# Side-chain changes in a minibinder designed against a DinB superfamily protein

The target was a bacterial DinB superfamily protein, or possibly one domain of it. Its site combined helices and loops rich in aliphatic, aromatic and histidine side chains.

Target sequence: MFVRYQKLNEDHIERYLRRVESIPLNRRPLWGGMDAGQMFAHLRRSLELALGDYPEPDHSIWLTRIIGRIVFTPIPWPHGKIKSPGYFFPETIEGEPERRRLLEMMQKFVRETQENPNRIIASPQFGPMNMLRWSKVLGRHFEHHLRQFGV

Starting sequence of the 71-residue minibinder: ELKALEKEVMENAGSSEEVRDKVYKKVEKVTNEEIEKIKKSGGSGAKDQIKKLLIFALGLTAILVLSDFAN

The predicted pose of the binder on its target:
């Protein structure tokens, strides 16, 4: 079943904000092992990478750059069938503060993309991408995890 | 060699970022070496062999990529 999604941009951000706001903190995910707070932190980190706020070297190889063009499409992703190393969260994640940080970072990303859509930030796995490409990557990633929580 | 690579990818999907980075590099190294072997031997079947190799390598890479962020 194909997964329709929208870019994380000015045209679609309000729907994404409402979906993030709508998740009860105690809702169980439909797949995987993250709770809502951990998922909010996971999405916030992806925004930090896109904004250059988390300086990771470009570790991409030509194979991962090609895969990055394929997986951020409506093609379905497996649900919980590949073991994750886990984004290790050794400290308690408070869900409501993390939701607030995520909502703020989403708005920051859209504003900065509007101001400088051709800025290039390297993805650690997928290599250099402009902000318009990041908005597509983030849109698909957000769609996956929002659906993970039933919204 | 390609079967050993597949086994290593499947065993390390979902591992730590450091372990997966090493496996990505091994996938790249083995793939590049096999491409060079096919190019050196030449022949009319080289393009088909390279295509099959690329599909295999992209499949392994997709497994690793999705283990990194789709859970």
């Amino acid at each position: 079943m194909f997964v329709r999604y929208q870019k994380l941009n000015e045209d679609h951000i309000e729907r994404y904000l409402r979906r993030v706001e709508s998740i009860p903190l105690n809702r169980r995910p439909l797949w995987g092992g993250m709770d809502a707070g951990q998922m909010f932190a996971h999405l916030r980190r992806s925004l930090e990478l896109a904004l250059g706020d988390y300086p990771e070297p470009d570790h991409s190889i030509w194979l991962t750059r090609i895969i990055g063009r394929i997986v951020f499409t409506p093609i379905p992703w497996p649900h919980g069938k590949i073991k994750s190393p886990g984004y290790f969260f050794p400290e308690t994640i408070e869900g409501e503060p993390e939701r607030r940080r995520l909502l703020e970072m989403m708005q920051k990303f859209v504003r900065e993309t509007q101001e400088n859509p051709n800025r290039i930030i390297a993805s650690p796995q997928f290599g250099p991408m402009n902000m318009l490409r990041w908005s597509k990557v983030l849109g698909r990633h957000f769609e996956h995890h929002l659906r993970q929580f039933g919204v | 060699e390609l079967k050993a690579l597949e086994k290593e990818v499947m065993e390390n999907a979902g591992s730590s970022e450091e372990v997966r980075d090493k496996v990505y590099k091994k996938v790249e190294k083995v793939t590049n070496e096999e491409i060079e072997k096919i190019k050196k031997s030449g022949g009319s079947g080289a393009k088909d062999q390279i295509k099959k190799l690329l599909i295999f390598a992209l499949g392994l890479t997709a497994i690793l990529v999705l283990s990194d962020f789709a859970n």

All structures were computed, and effects on binding were estimated from the modelled interfaces rather than measured. Initially, binder helix 2 lay beside target H59, I61 and W62, helix 3 ran from target L63 toward W77 and F126, and the tail reached target H144 and Q148. Each design was compared with the parent sequence, meaning the best one up to that point, and changes were carried forward only where stated.

1. A70I replaced a tail alanine that rested against target W77 and hydrogen-bonded through its backbone to target H144. The predicted effect was negative. No reliable binding pose emerged, possibly because a branched side chain was too bulky for this spot.

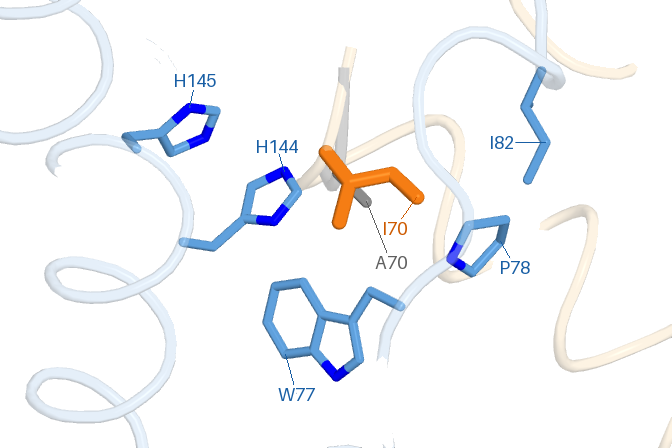
A70I near target W77, P78 and H144, with the old side chain gray, the new one orange and target residues blue. Each close-up shows one of several predicted models, with close polar atoms joined by dashes; the text follows the consensus of the predictions, so the two can differ.

2. N32D+A70E altered a helix 2 asparagine hydrogen-bonded to target W62, along with the alanine beside target W77. The predicted effect was strongly negative, and the binder could not be placed with confidence. A carboxylate may have been poorly suited to the surface around target W77, although this design did not separate the two changes.

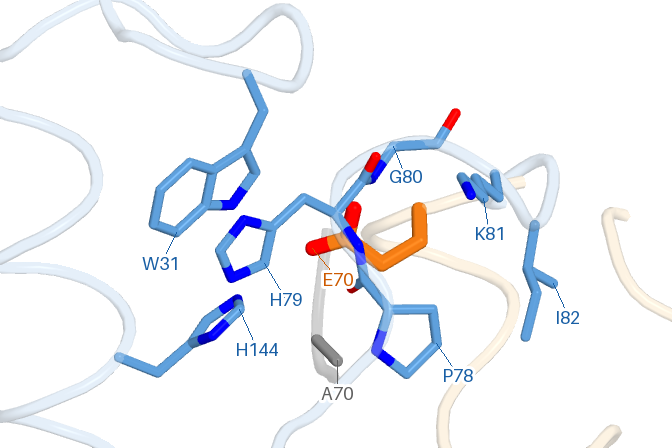
A70E, overlaid on the parent pose, with target W31, P78 and H144.

3. In R20F+L66F, the helix 2 arginine had no consistent partner, whereas the helix 3 leucine touched target V71, W77 and P78. The pair had a large negative predicted effect and left the pose uncertain. A rigid ring may have fitted the leucine's space badly, but R20F could also have contributed.

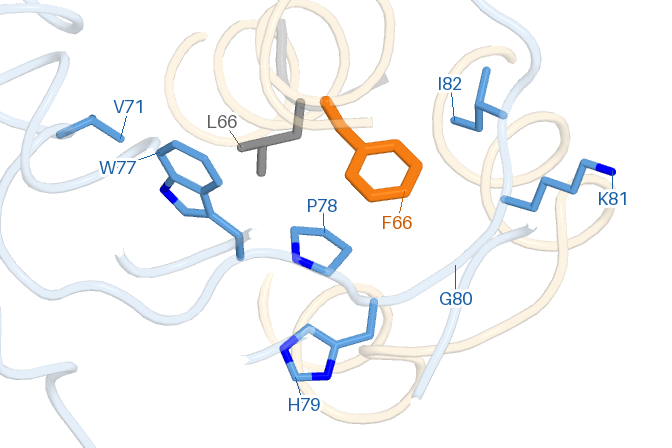
L66F among target V71, W77, P78 and I82.

4. E28A shortened a helix 2 glutamate that lay against target I61 and W62. The prediction was strongly negative, with no dependable complex. Glutamate's methylene groups can cover hydrophobic surface, and alanine was probably too short to do the same.

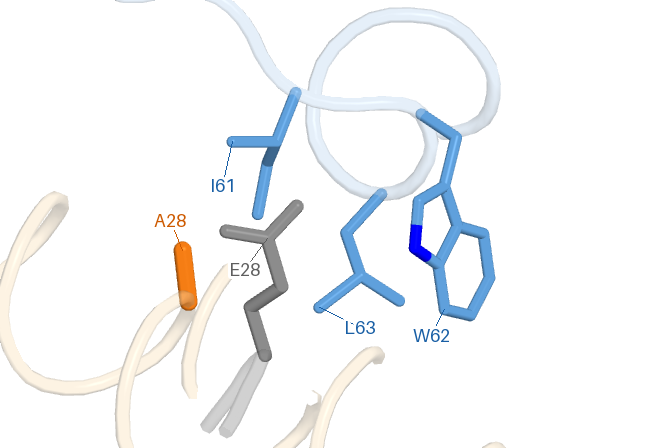
E28A beside target I61, W62 and L63.

5. S16G+L58T changed a loop serine without lasting target contacts and a helix 3 leucine seated on target L63, I66 and I67. The predicted effect was strongly negative, and the binding mode was unresolved. The smaller, more polar threonine probably covered this patch poorly, though added loop flexibility from glycine could not be excluded.

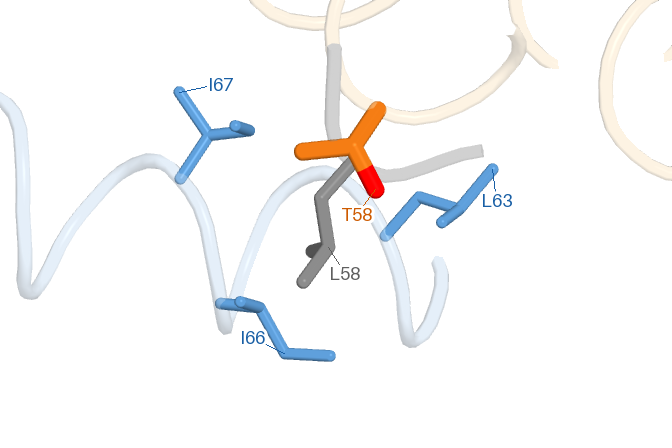
L58T facing target L63, I66 and I67.

6. L58W put tryptophan in place of the same leucine on target L63, I66 and I67. A large negative effect was predicted, without a trustworthy pose. The indole was presumably too large for a patch that matched leucine's shape.

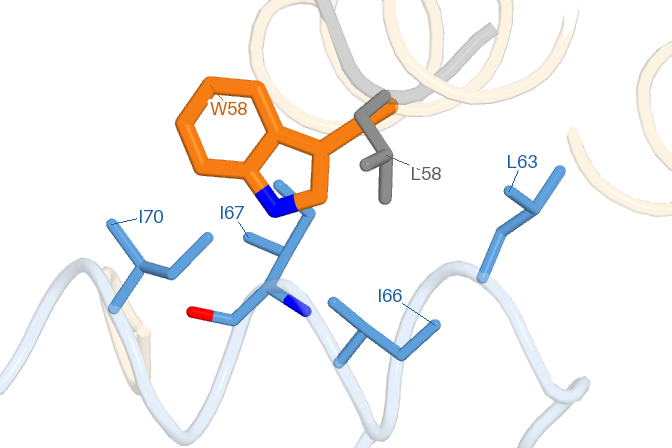
L58W, overlaid on the parent pose, with target L63, I66, I67 and I70.

7. S15Y replaced a loop serine that only grazed target P85. Its predicted effect was strongly negative, and no convincing complex formed. So slight a contact did not explain the result, although the binder's loop may have needed a small residue.

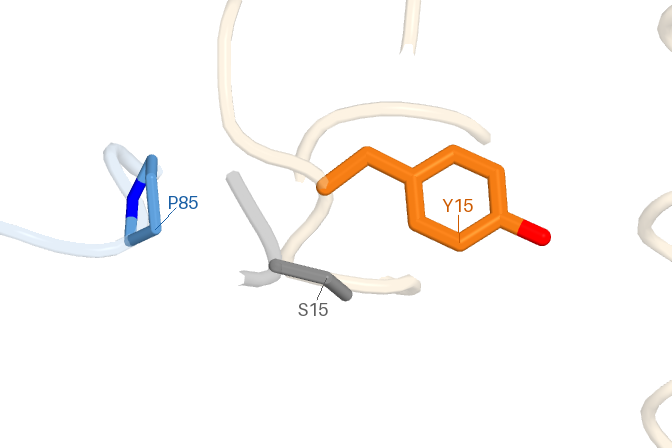
S15Y, overlaid on the parent pose, near target P85.

8. D21L+T61L substituted a helix 2 aspartate hydrogen-bonded to target H59 and a helix 3 threonine touching target L63, T64 and I67. Together they had a negative predicted effect. The binder's position was uncertain, and either leucine might have crowded the interface.

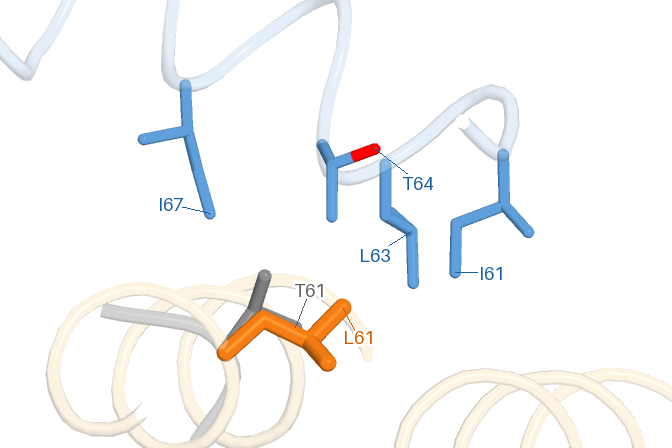
T61L with target I61, L63, T64 and I67.

9. D21A exchanged the aspartate bonded to target H59 for alanine. The predicted effect was strongly positive, and this design became the parent sequence. Binder A21 rested against target H59, while binder E17 lost its unfavorable proximity to target E56 and met target H59, P124 and Q125. Binder Y24 lost its hydrogen bond to target Q125. A small, neutral residue probably let helix 2 settle with less charge repulsion.

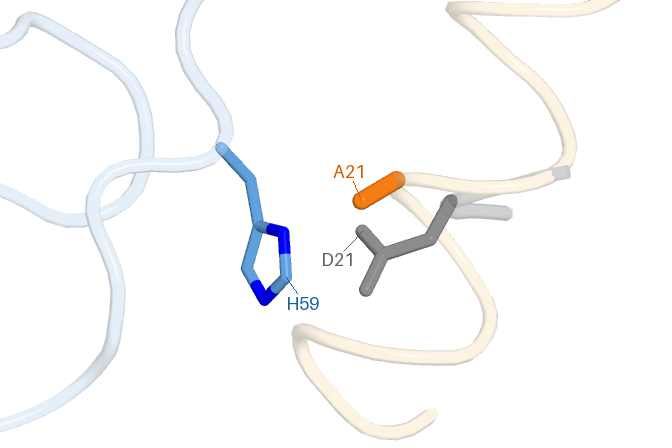
D21A next to target H59.

10. A62I+N71D changed a helix 3 alanine touching target I67 and the terminal asparagine, whose backbone bonded to target Q148. The effect was predicted to be negative. Binder I62 additionally reached target V71 and I75, and binder D71 added target S84, but binder A57 and L58 both lost target L63. The extra bulk may have lifted helix 3, or the new charge may have been unfavorable.

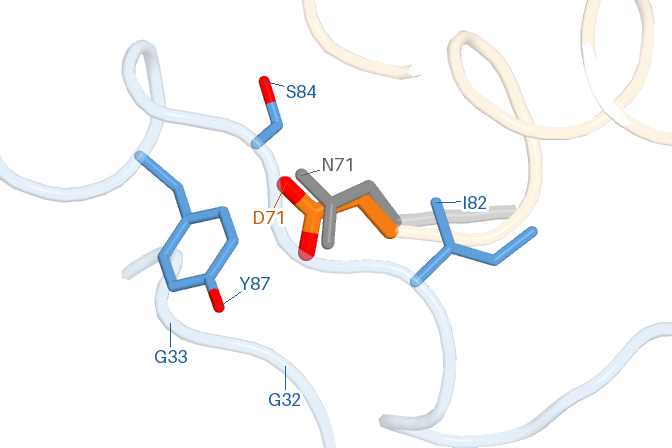
N71D near target I82, S84 and Y87.

11. V65F enlarged a helix 3 valine surrounded by target T64, I67, Q125 and F126. The prediction was strongly negative, and no reliable pose was found. Valine probably already filled this central space, leaving no room for a ring.

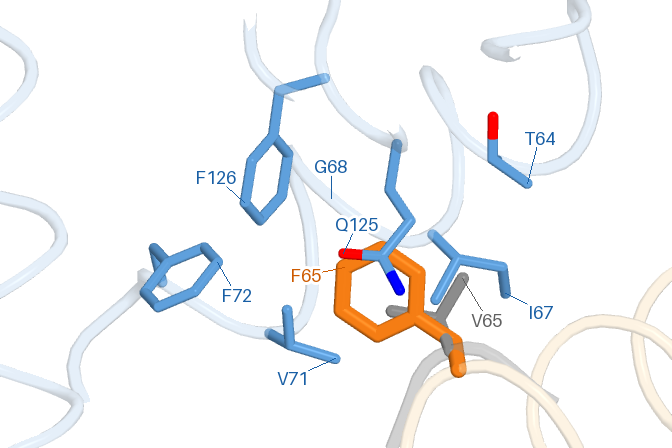
V65F among target T64, I67, Q125 and F126.

12. L64I replaced a helix 3 leucine in marginal contact with target Q125. The predicted effect was large and negative. The isoleucine had no stable partner; binder L66 lost target P78 and binder F69 lost target F72, while hydrogen bonds rearranged elsewhere. Branching near the backbone suits helices less well and may have disturbed these neighbors.

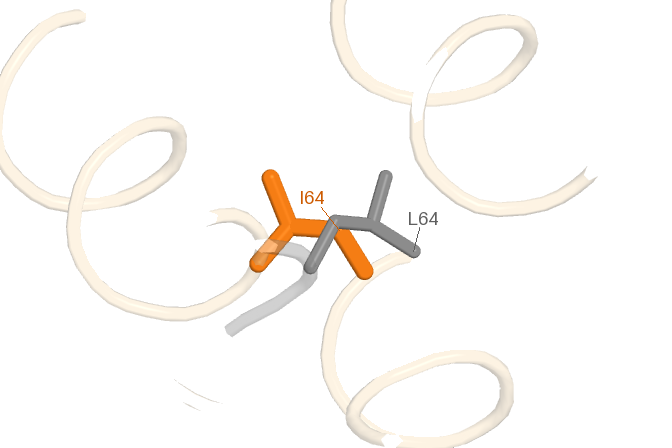
L64I, with no target residue close enough to be drawn.

13. D68E+N71H altered a helix 3 aspartate hydrogen-bonded to target Q125 and the asparagine whose backbone bonded to target Q148. The predicted effect was positive, and both changes joined D21A in the parent sequence. Binder E68 lay against target Y87 and hydrogen-bonded to it, while binder H71 kept the backbone bond and nestled among target M34, H42, S84 and F88. Binder L66 also gained target I82, and binder S67 bonded to the backbone of target K83. The longer acid and the imidazole ring probably engaged this target loop more fully.

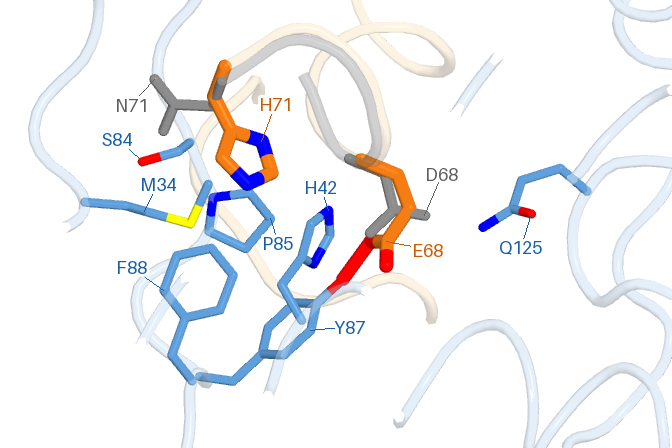
D68E+N71H with target M34, H42, S84, Y87, F88 and Q125.

14. T61V+H71N changed the threonine on target L63, T64 and I67 and reverted the histidine touching target M34, H42, S84 and F88. A negative effect was predicted. Valine kept the threonine's partners, whereas asparagine retained only target S84 and the backbone bond to target Q148. Loss of the ring seemed the likelier cause, though this design alone could not establish it.

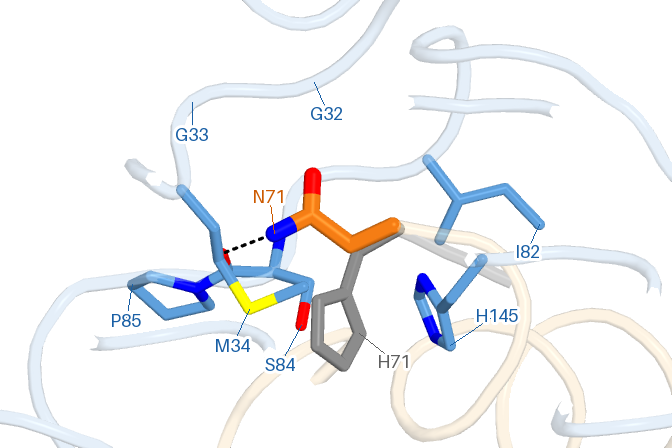
H71N near target M34, I82, S84 and H145.

15. H71N alone removed the ring lying among target M34, H42, S84 and F88. The predicted effect was negative. Asparagine hydrogen-bonded to target S84, but binder L66, S67 and E68 lost interactions with target I82, K83 and Y87, respectively. This isolated a contribution from histidine, which probably steadied the whole end of the binder against the loop.

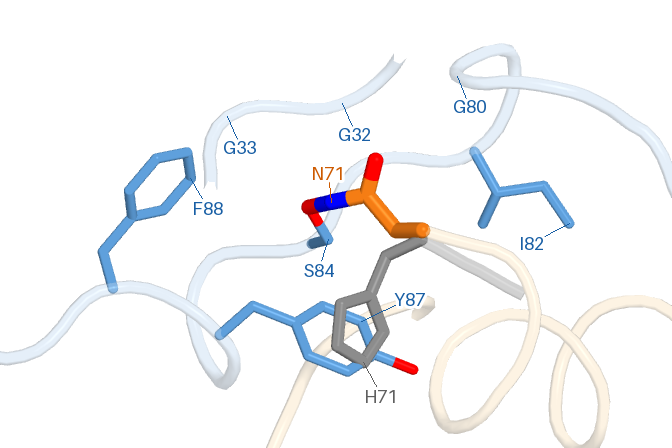
H71N near target I82, S84, Y87 and F88.

16. N32D changed an asparagine that by now only brushed target W62. The predicted effect was essentially neutral, and the parent sequence was retained. Binder D32 hydrogen-bonded to target W62, and binder E28 and T31 added contacts there, while binder Y24 and K25 lost target H59. Gains at one end of helix 2 apparently offset losses at the other. This also made A70E the likelier cause in design 2, although the parent sequence differed.

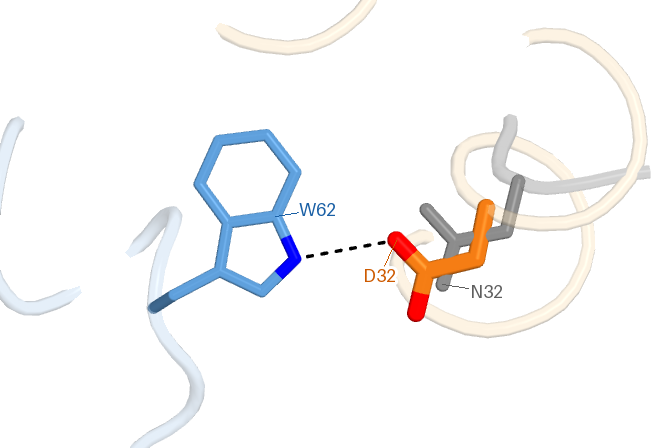
N32D beside target W62.

17. E6A replaced a helix 1 glutamate with no persistent target contact. The predicted effect was negative. Alanine likewise had no steady partner, but binder Y24 and K25 lost target H59, while new backbone bonds reached target H141 and H144. Direct contacts did not explain the outcome, which may have reflected a shift in the binder's own fold.

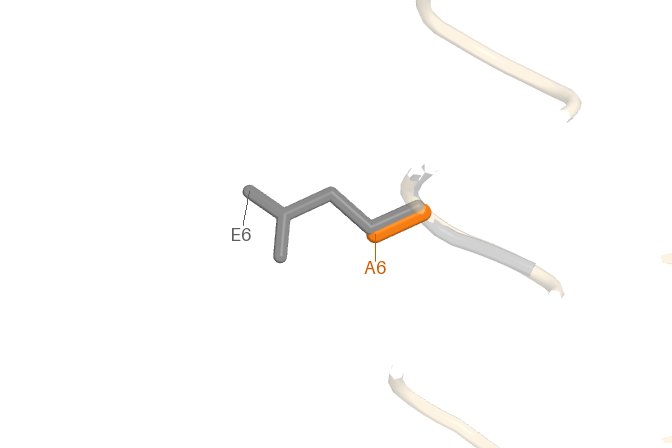
E6A, with no target residue near enough to be shown.

Design 13 was the best overall, carrying D21A+D68E+N71H. Its predicted effect relative to the starting sequence was strongly positive, and its interface was modelled with confidence.

Final sequence: ELKALEKEVMENAGSSEEVRAKVYKKVEKVTNEEIEKIKKSGGSGAKDQIKKLLIFALGLTAILVLSEFAH

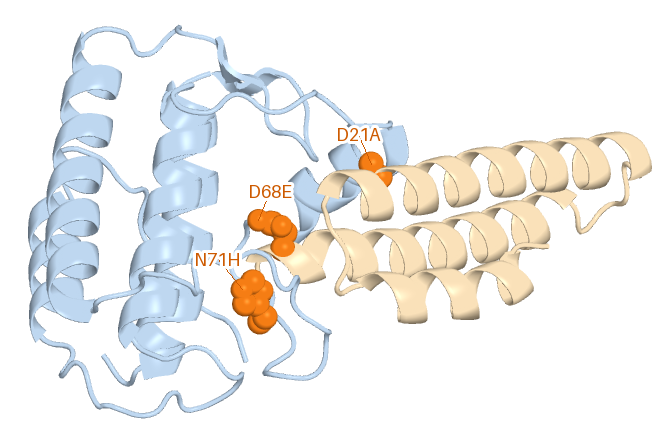
The final complex, with the target pale blue, the binder pale orange and the side chains changed from the start as orange spheres.

Overall, the predictions favored a closely fitted, largely nonpolar face on helix 3. Binder L54, L58, T61, V65 and L66 followed the target surface from W62 through I67 to W77, and binder F69 supplied an aromatic ring against target F72, W77, F126 and H141. Around this core, they favored a small neutral residue at binder position 21 against target H59, a long side chain at 28 against target I61 and W62, and alanine at 70. Histidine was preferred at binder position 71, accompanied by glutamate at 68 reaching target Y87, although the glutamate's separate value was untested.

The predictions disfavored large aromatics at binder positions 15, 58 and 65, isoleucine at 64, added bulk at 70, and shortening binder E6 or E28 to alanine. Larger residues at binder positions 61, 62 and 66 also fared poorly, but were tried only in paired changes. The modelled gains came at the edges of the interface, with the hydrophobic core left at its original size.